Nanobody mutations against an Enterococcus XRE family regulator

A lone tryptophan stands out near the C-terminus of the target, an XRE family transcriptional regulator from Enterococcus. It lies in an isoleucine-rich loop that, with nearby helices, forms the site for a nanobody binder. All structures and effects described here are predictions from models, untested by experiment.

Target sequence: MDKGVADIVKIKQVLKQESVKSLVEGTGLSKSTISSLKSGTRKVEKLNLSAAIKLTEYSDQVFRPIIEIWGEKPKK

Starting nanobody: EVQLLESGGGLVQPGGSLRLSCAASGFTLSDYFMSWVRQAPGKGPEWVSGIRERGGYTVYADSVKGRFTISRDNSKNTLYLQMNSLRAEDTAVYYCARFEFDRGSGRWVPDYRGQGTLVTVSS

Co-folded model of the target and the binder:
Amino acid sequence: MDKGVADIVKIKQVLKQESVKSLVEGTGLSKSTISSLKSGTRKVEKLNLSAAIKLTEYSDQVFRPIIEIWGEKPKK
Amino acid sequence: EVQLLESGGGLVQPGGSLRLSCAASGFTLSDYFMSWVRQAPGKGPEWVSGIRERGGYTVYADSVKGRFTISRDNSKNTLYLQMNSLRAEDTAVYYCARFEFDRGSGRWVPDYRGQGTLVTVSS
């Protein structure tokens, strides 16, 4: 478990990657807060620390990168 | 100028261990999603493991989970791959690569890689 880490880069990535529903359920933050963050009307940099930590922890929990690499595509 | 230099490859018997290193210059290693990608002779590249920017959360391909450990030393700006319980199918050139998140596609895309270090697992 992270010891209260807040990471703006991770927060911005998870906001793009995850749906409003998943973010609300995973973080406990309100739908209005999540929606305003995704739309950009509320700035990630102005989040209180508790909210930023929750989003950071959720980002790590759901991190499943879709990787693009060089060379031939893998078979099926 | 961004540079990645892998080292530590060699010949090892099945069941053995190796530790690969990747010295990074021209950027701060912990600001990026860094990965190891391997390419066996005559095959396409295969992503092996990655370590997230900043917090250092690690992810692994199923084929190496439990046997390989990715880590980094921020004071040396160096990425590591500890490989244990090696198998013949682990034989490949191992590349250290820097990834960026492409917001448009939602994919992690490599923008720099090293020249690779050869790992051969054979009796």

Residues are numbered sequentially along each chain, not by an antibody scheme. At the start, the binder's framework and CDR3 surround target Trp70, while all three CDRs gather around target Phe63. Each round mutates the working design, meaning the best binder so far, and is judged against it.

Round 1. What happens to affinity for the target when F33Y is introduced into the binder? Prediction: Affinity falls. In CDR1, Phe33 rests against target Phe63, Pro65 and Ile67. The tyrosine variant cannot be placed reliably, perhaps because its added hydroxyl is costly to bury in this nonpolar patch.

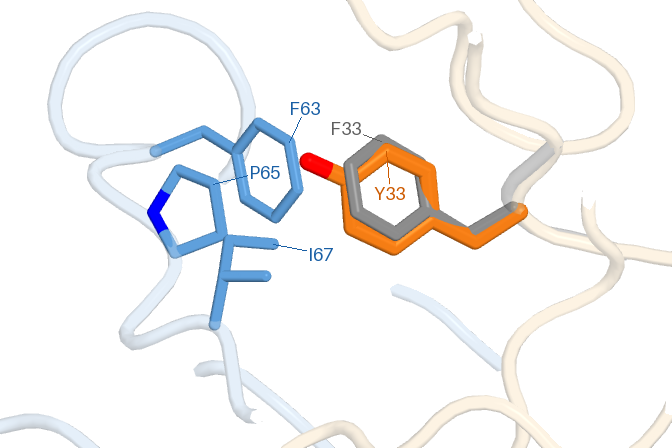
F33Y overlaid on the earlier pose, with the old side chain gray, the new one orange, and target Phe63, Pro65 and Ile67 blue. Each close-up shows one of several predicted models, with close polar atoms joined by dashes; the text goes by what most predictions agree on, which may be fewer bonds.

Round 2. Is it true that R52L would leave binding unaffected? Prediction: No, binding would drop. Arg52 in CDR2 lies against target Lys10 and Phe63 and hydrogen-bonds to Gln13 and Ser59. A leucine side chain cannot make those bonds, a plausible cause, though the variant's pose is uncertain.

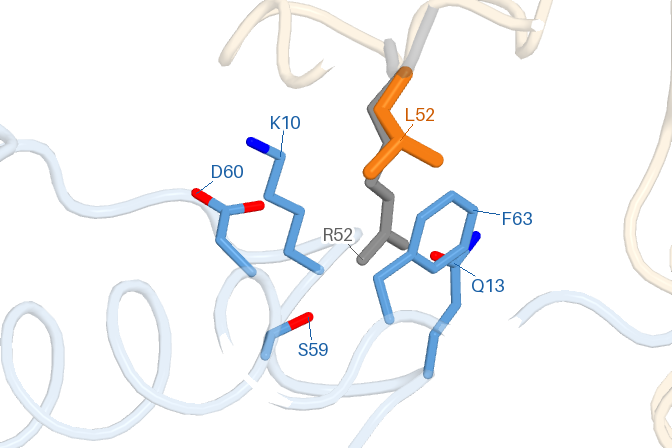
R52L overlaid near target Lys10, Gln13, Ser59 and Phe63.

Round 3. Does binding survive R52S+G104R intact? Prediction: No, it is expected to weaken. Serine lacks the reach of binder Arg52, while CDR3 gains a positive charge where Gly104 grazes target Lys16. Either could hurt, and no dependable structure emerges to tell them apart.

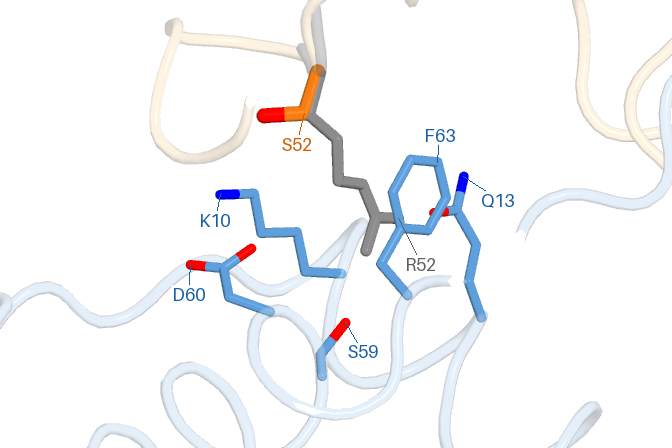
R52S overlaid near target Gln13, Ser59 and Phe63.

Round 4. Is binding preserved in the F33Y+F99Y variant? Prediction: No, modelled binding is greatly reduced, with no settled pose. Phe99 in CDR3 normally meets target Ile67 and Ile69. The drop exceeds that of F33Y alone, suggesting that a second hydroxyl also suits this greasy surface poorly.

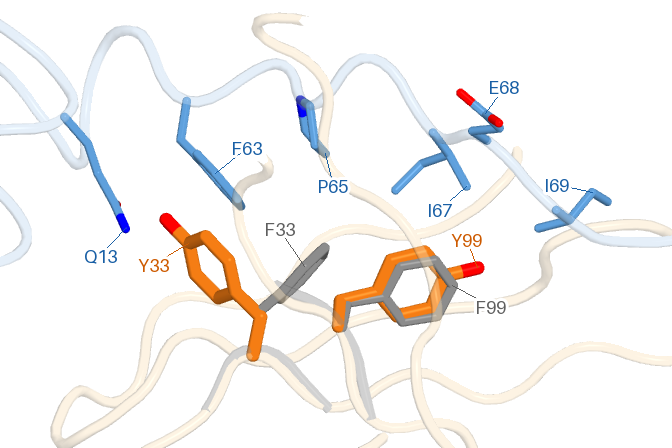
F33Y+F99Y overlaid near target Phe63, Pro65, Ile67 and Ile69.

Round 5. What happens to affinity when R103P is introduced? Prediction: Affinity rises, and this becomes the working design. Arg103 in CDR3 makes a backbone hydrogen bond to target Lys16, whereas proline only brushes that residue, so the contacts do not explain the gain. Proline may stiffen the loop, or removing a positive charge near the lysine may help.

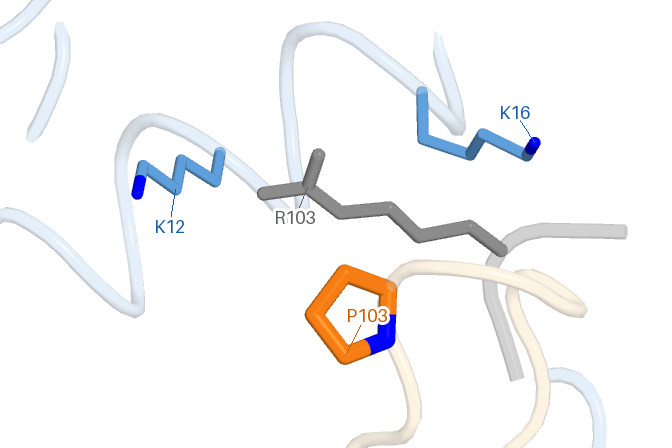
R103P beside target Lys12 and Lys16.

Round 6. Is it true that R54Y+A97Y would leave binding unaffected? Prediction: No, binding would drop sharply. Arg54 in CDR2 forms a salt bridge with target Asp7, which tyrosine cannot keep. Ala97 in CDR3 sits against target Trp70, where a large ring may not fit. The variant's placement is unresolved.

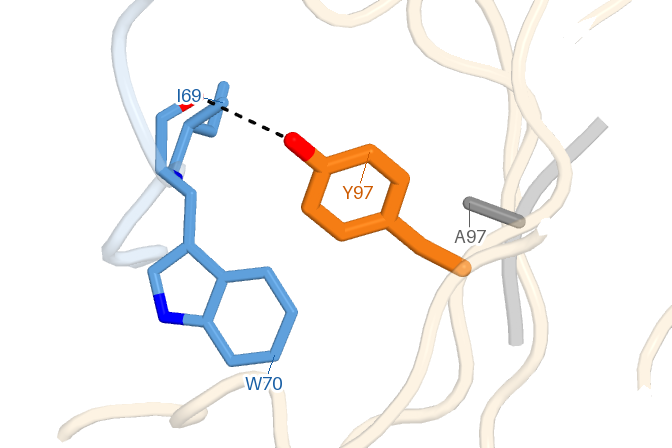
A97Y beside target Ile69 and Trp70.

Round 7. Does binding survive F33W+A97M intact? Prediction: No, computed binding weakens greatly. Both mutations enlarge binder side chains already in contact, Phe33 with target Phe63, Pro65 and Ile67, and Ala97 with target Trp70. Crowding is a reasonable guess, without a trustworthy pose to confirm it.

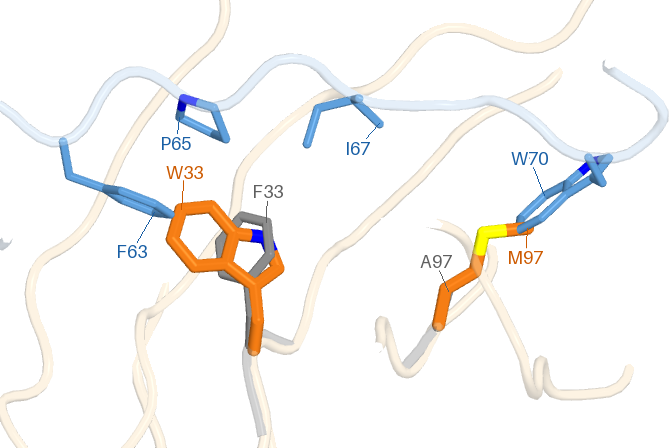
F33W+A97M overlaid near target Phe63, Pro65, Ile67 and Trp70.

Round 8. Is binding preserved in the R52W+F99V variant? Prediction: No, it is much reduced, and the modelled complex is uncertain. In the working design, Arg52 adds a salt bridge with target Asp60 to its hydrogen bonds. Tryptophan cannot reproduce that network, and valine may fall short of target Ile67, which binder Phe99 reaches.

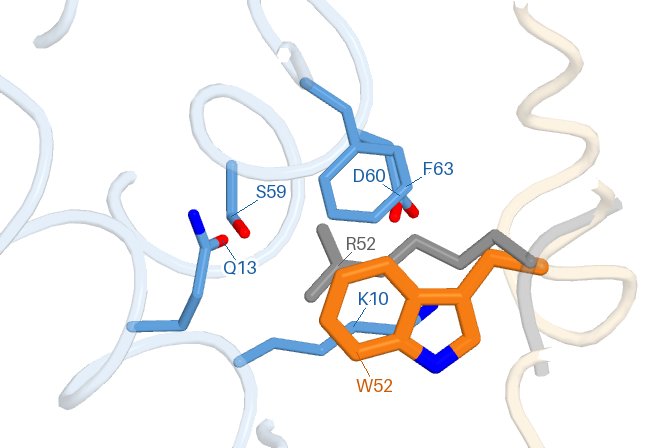
R52W overlaid near target Gln13, Ser59, Asp60 and Phe63.

Round 9. What happens to affinity when F99L is introduced? Prediction: Affinity falls steeply, leaving no clear pose. Leucine is still hydrophobic, so the contact of binder Phe99 with target Ile67 seems to depend on the ring's size or flat shape.

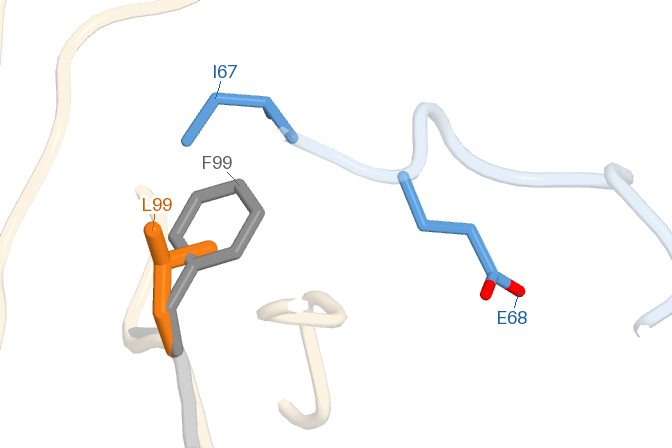
F99L overlaid near target Ile67 and Glu68.

Round 10. Is it true that R52V+E53Y would leave binding unaffected? Prediction: No, binding would drop. In CDR2, Val52 keeps contact with target Phe63 but loses arginine's polar network. Tyr53 trades a backbone hydrogen bond to target Lys10 for a hydrogen bond to Asp7, and lies against Asp7, Val9 and Lys10. These new contacts apparently fail to cover the loss.

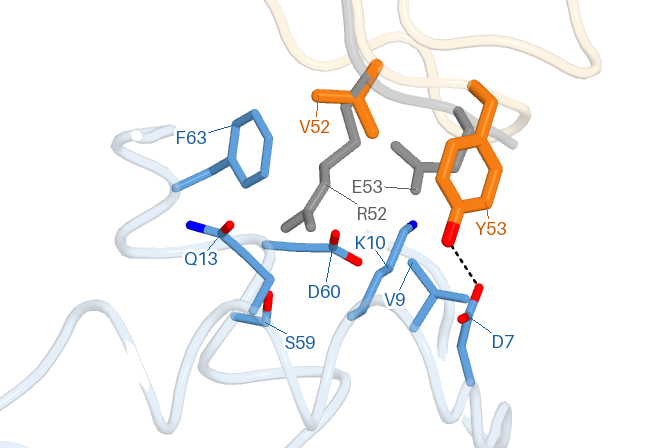
R52V+E53Y beside target Asp7, Val9, Lys10 and Phe63.

Round 11. Does binding survive R52K+S105N intact? Prediction: No, it is expected to weaken severely. Lysine keeps the charge of binder Arg52 but lacks the branched head suited to linking target Gln13, Ser59 and Asp60. Ser105 in CDR3 only skims target Lys16, making the lysine the likelier culprit, although neither mutation is isolated and the pose is doubtful.

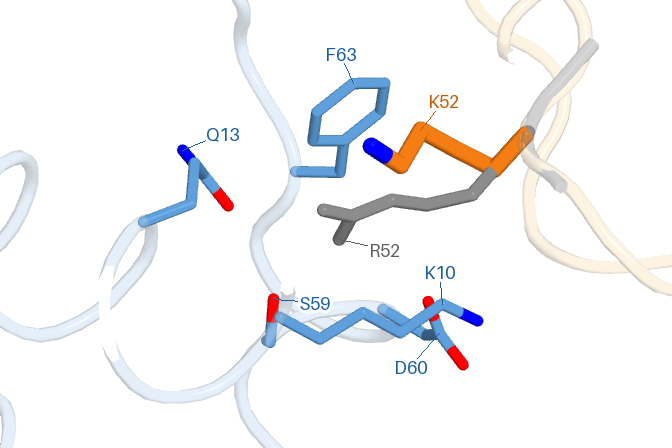
R52K overlaid near target Gln13, Ser59 and Asp60.

Round 12. Is binding preserved in the G106E+W108H variant? Prediction: No, modelled binding is far weaker. Trp108 in CDR3 nestles against target Gln13, Phe63 and Pro65, and its backbone pairs with those of Ile66 and Glu68. Histidine retains only glancing contact with the last two, and binder Phe33 loses target Ile67. Binder position 106 stays marginal, so lost packing at 108 probably matters more.

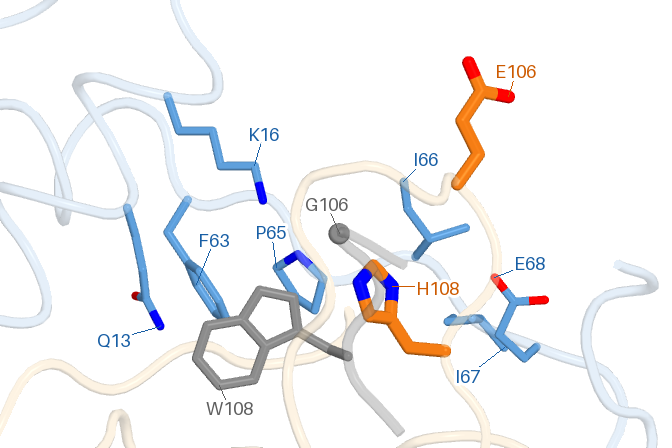
G106E+W108H beside target Gln13, Phe63, Pro65, Ile66 and Glu68.

Round 13. What happens to affinity when F33Y+V109I is introduced? Prediction: Affinity falls a long way. The hydroxyl disfavored in round 1 returns, and CDR3 Val109, which touches target Glu68, grows by one carbon. With no reliable structure, isoleucine's share is unclear.

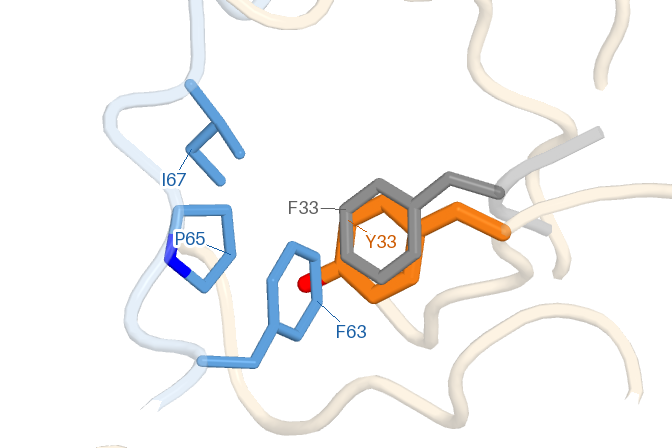
F33Y beside target Phe63, Pro65 and Ile67.

Round 14. Is it true that G106Y+W108R would leave binding unaffected? Prediction: No, binding would drop heavily, and no convincing pose remains. Arginine puts a charge where binder Trp108 covers target Phe63 and Pro65. Replacing Gly106, which hardly reaches target Lys16 and Ile66, might also strain CDR3.

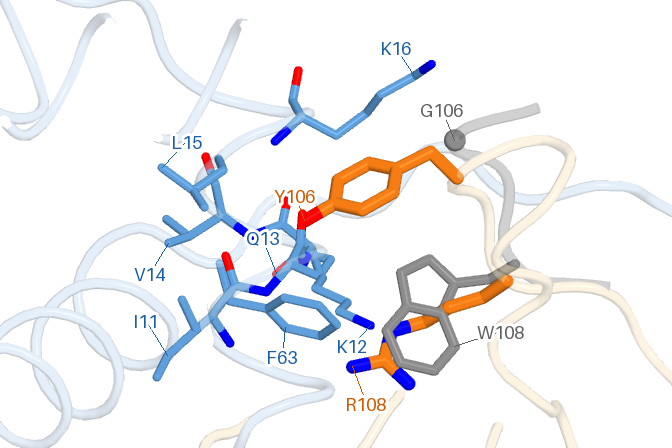
G106Y+W108R overlaid near target Gln13, Lys16 and Phe63.

Round 15. Does binding survive Y57T+G104S intact? Prediction: Yes, and computed binding improves, so both mutations are kept. In CDR2, Tyr57 simply leans on target Asp60, whereas threonine hydrogen-bonds to it and touches Phe63. Binder Ser104 and Pro103 gain backbone hydrogen bonds to target Lys16, and Arg54 gains one to target Lys10. Binder Glu53 swaps packing against target Lys10 for a bond to Gln13. The added bonds may explain the gain, but the credit cannot be divided.

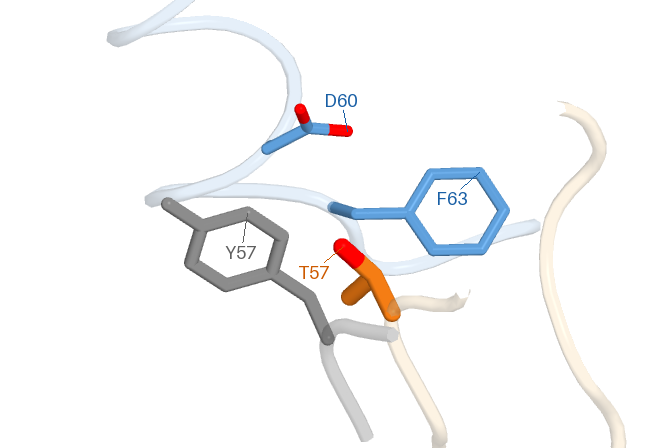
Y57T beside target Asp60 and Phe63.

Round 16. Is binding preserved in the R54K+F101Q variant? Prediction: No, it is expected to be greatly reduced. Lysine may replace binder Arg54 poorly in the salt bridge with target Asp7, and glutamine removes the CDR3 ring lying on target Gln13 and Lys16. The new contacts cannot be assigned with confidence.

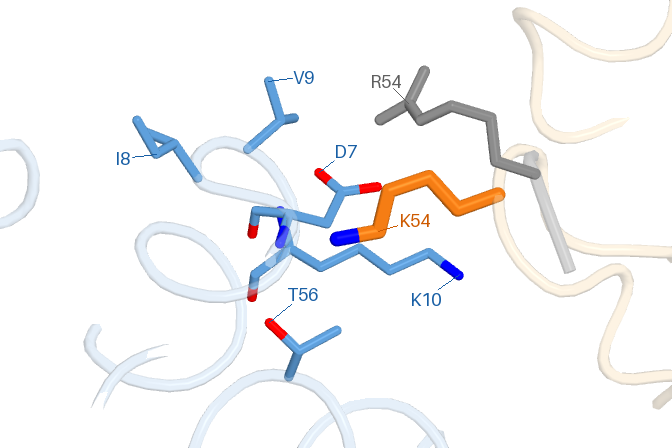
R54K overlaid near target Asp7 and Lys10.

Round 17. What happens to affinity when T57P+W108Y is introduced? Prediction: Affinity rises greatly, and both mutations join the working design. Binder Pro57 gives up threonine's hydrogen bond but fits against target Asp60 and Phe63, while Tyr108 keeps tryptophan's packing and backbone pairing. Binder Phe101 now also reaches target Val9 and Lys12, although Glu53 loses its bond to target Gln13 and Arg107 its salt bridge with target Glu68. Together the mutations may seat the binder more snugly.

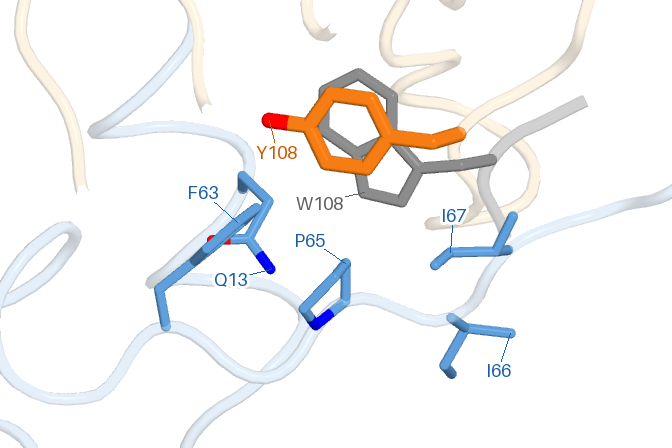
W108Y beside target Gln13, Phe63, Pro65 and Ile66.

Round 18. Is it true that G55N+G106H would leave binding unaffected? Prediction: No, binding would drop. Both binder glycines lie at the fringe of the interface. Asn55 in CDR2 only grazes target Asp60, while His106 settles against target Lys16. It may displace better partners, since binder Phe101 loses target Lys12 and Lys16, and Pro103 loses its bond to Lys16.

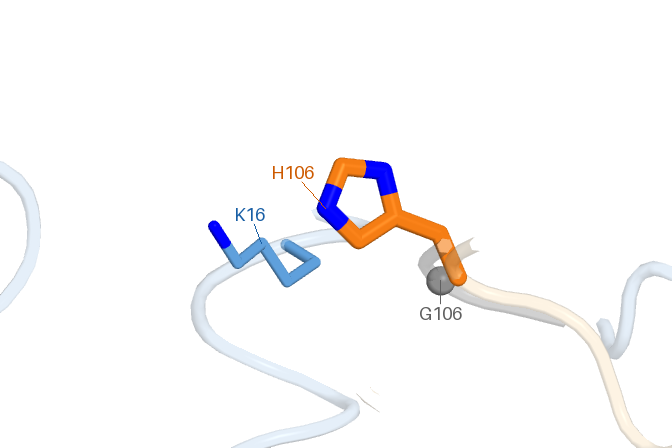
G106H beside target Lys16.

Round 19. Does binding survive P57Y+P103R intact? Prediction: No, modelled binding weakens sharply. Binder Tyr57 touches target Asp60 but not Phe63, while Arg103 keeps the backbone bond to target Lys16. Binder Tyr108 gains a hydrogen bond to target Gln13, yet Phe101 loses target Val9, Lys12 and Lys16. The prolines may therefore help by shaping their loops.

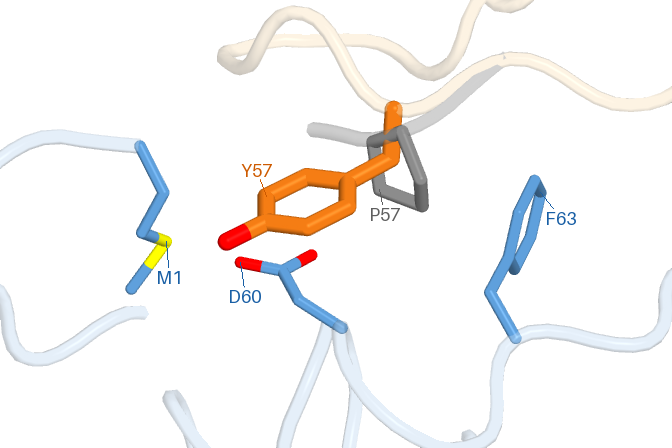
P57Y beside target Asp60 and Phe63.

The best design overall comes from round 17. It carries Y57P+R103P+G104S+W108Y relative to the start and is predicted to bind far better, with a confidently modelled interface.

Final nanobody: EVQLLESGGGLVQPGGSLRLSCAASGFTLSDYFMSWVRQAPGKGPEWVSGIRERGGPTVYADSVKGRFTISRDNSKNTLYLQMNSLRAEDTAVYYCARFEFDPSSGRYVPDYRGQGTLVTVSS

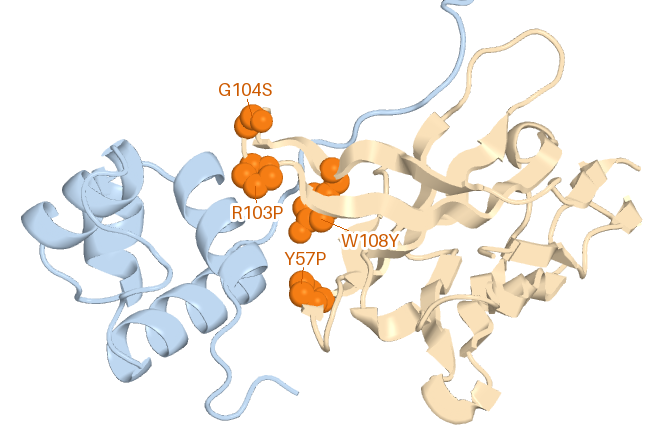
The whole final complex, with the target pale blue, the binder pale orange and side chains that differ from the start as orange spheres.

Along the target's loop from Phe63 to Trp70, the predictions favor closely fitted hydrophobic side chains. These include phenylalanine at binder positions 33 and 99, and a large aromatic at 108 whose backbone pairs with the loop, with tyrosine faring best in the company of Pro57. Target Trp70 is enclosed by binder Val37, Pro45, Tyr95, Ala97, Pro110 and Arg113. Of these only Ala97 is varied, and both variants that enlarge it fare badly, each alongside another mutation.

Toward the target's helices, the predictions favor binder Arg52 for its network with target Gln13, Ser59 and Asp60, and proline at binder position 103. On the evidence of paired mutations, they also favor Arg54 opposite target Asp7, Phe101 along the helix bearing target Gln13, a compact Pro57 and a small Ser104. They argue against replacing binder Arg52, adding hydroxyls at 33 or 99, shrinking Phe99, putting histidine or arginine at 108 and, more tentatively, adding bulk at Gly106.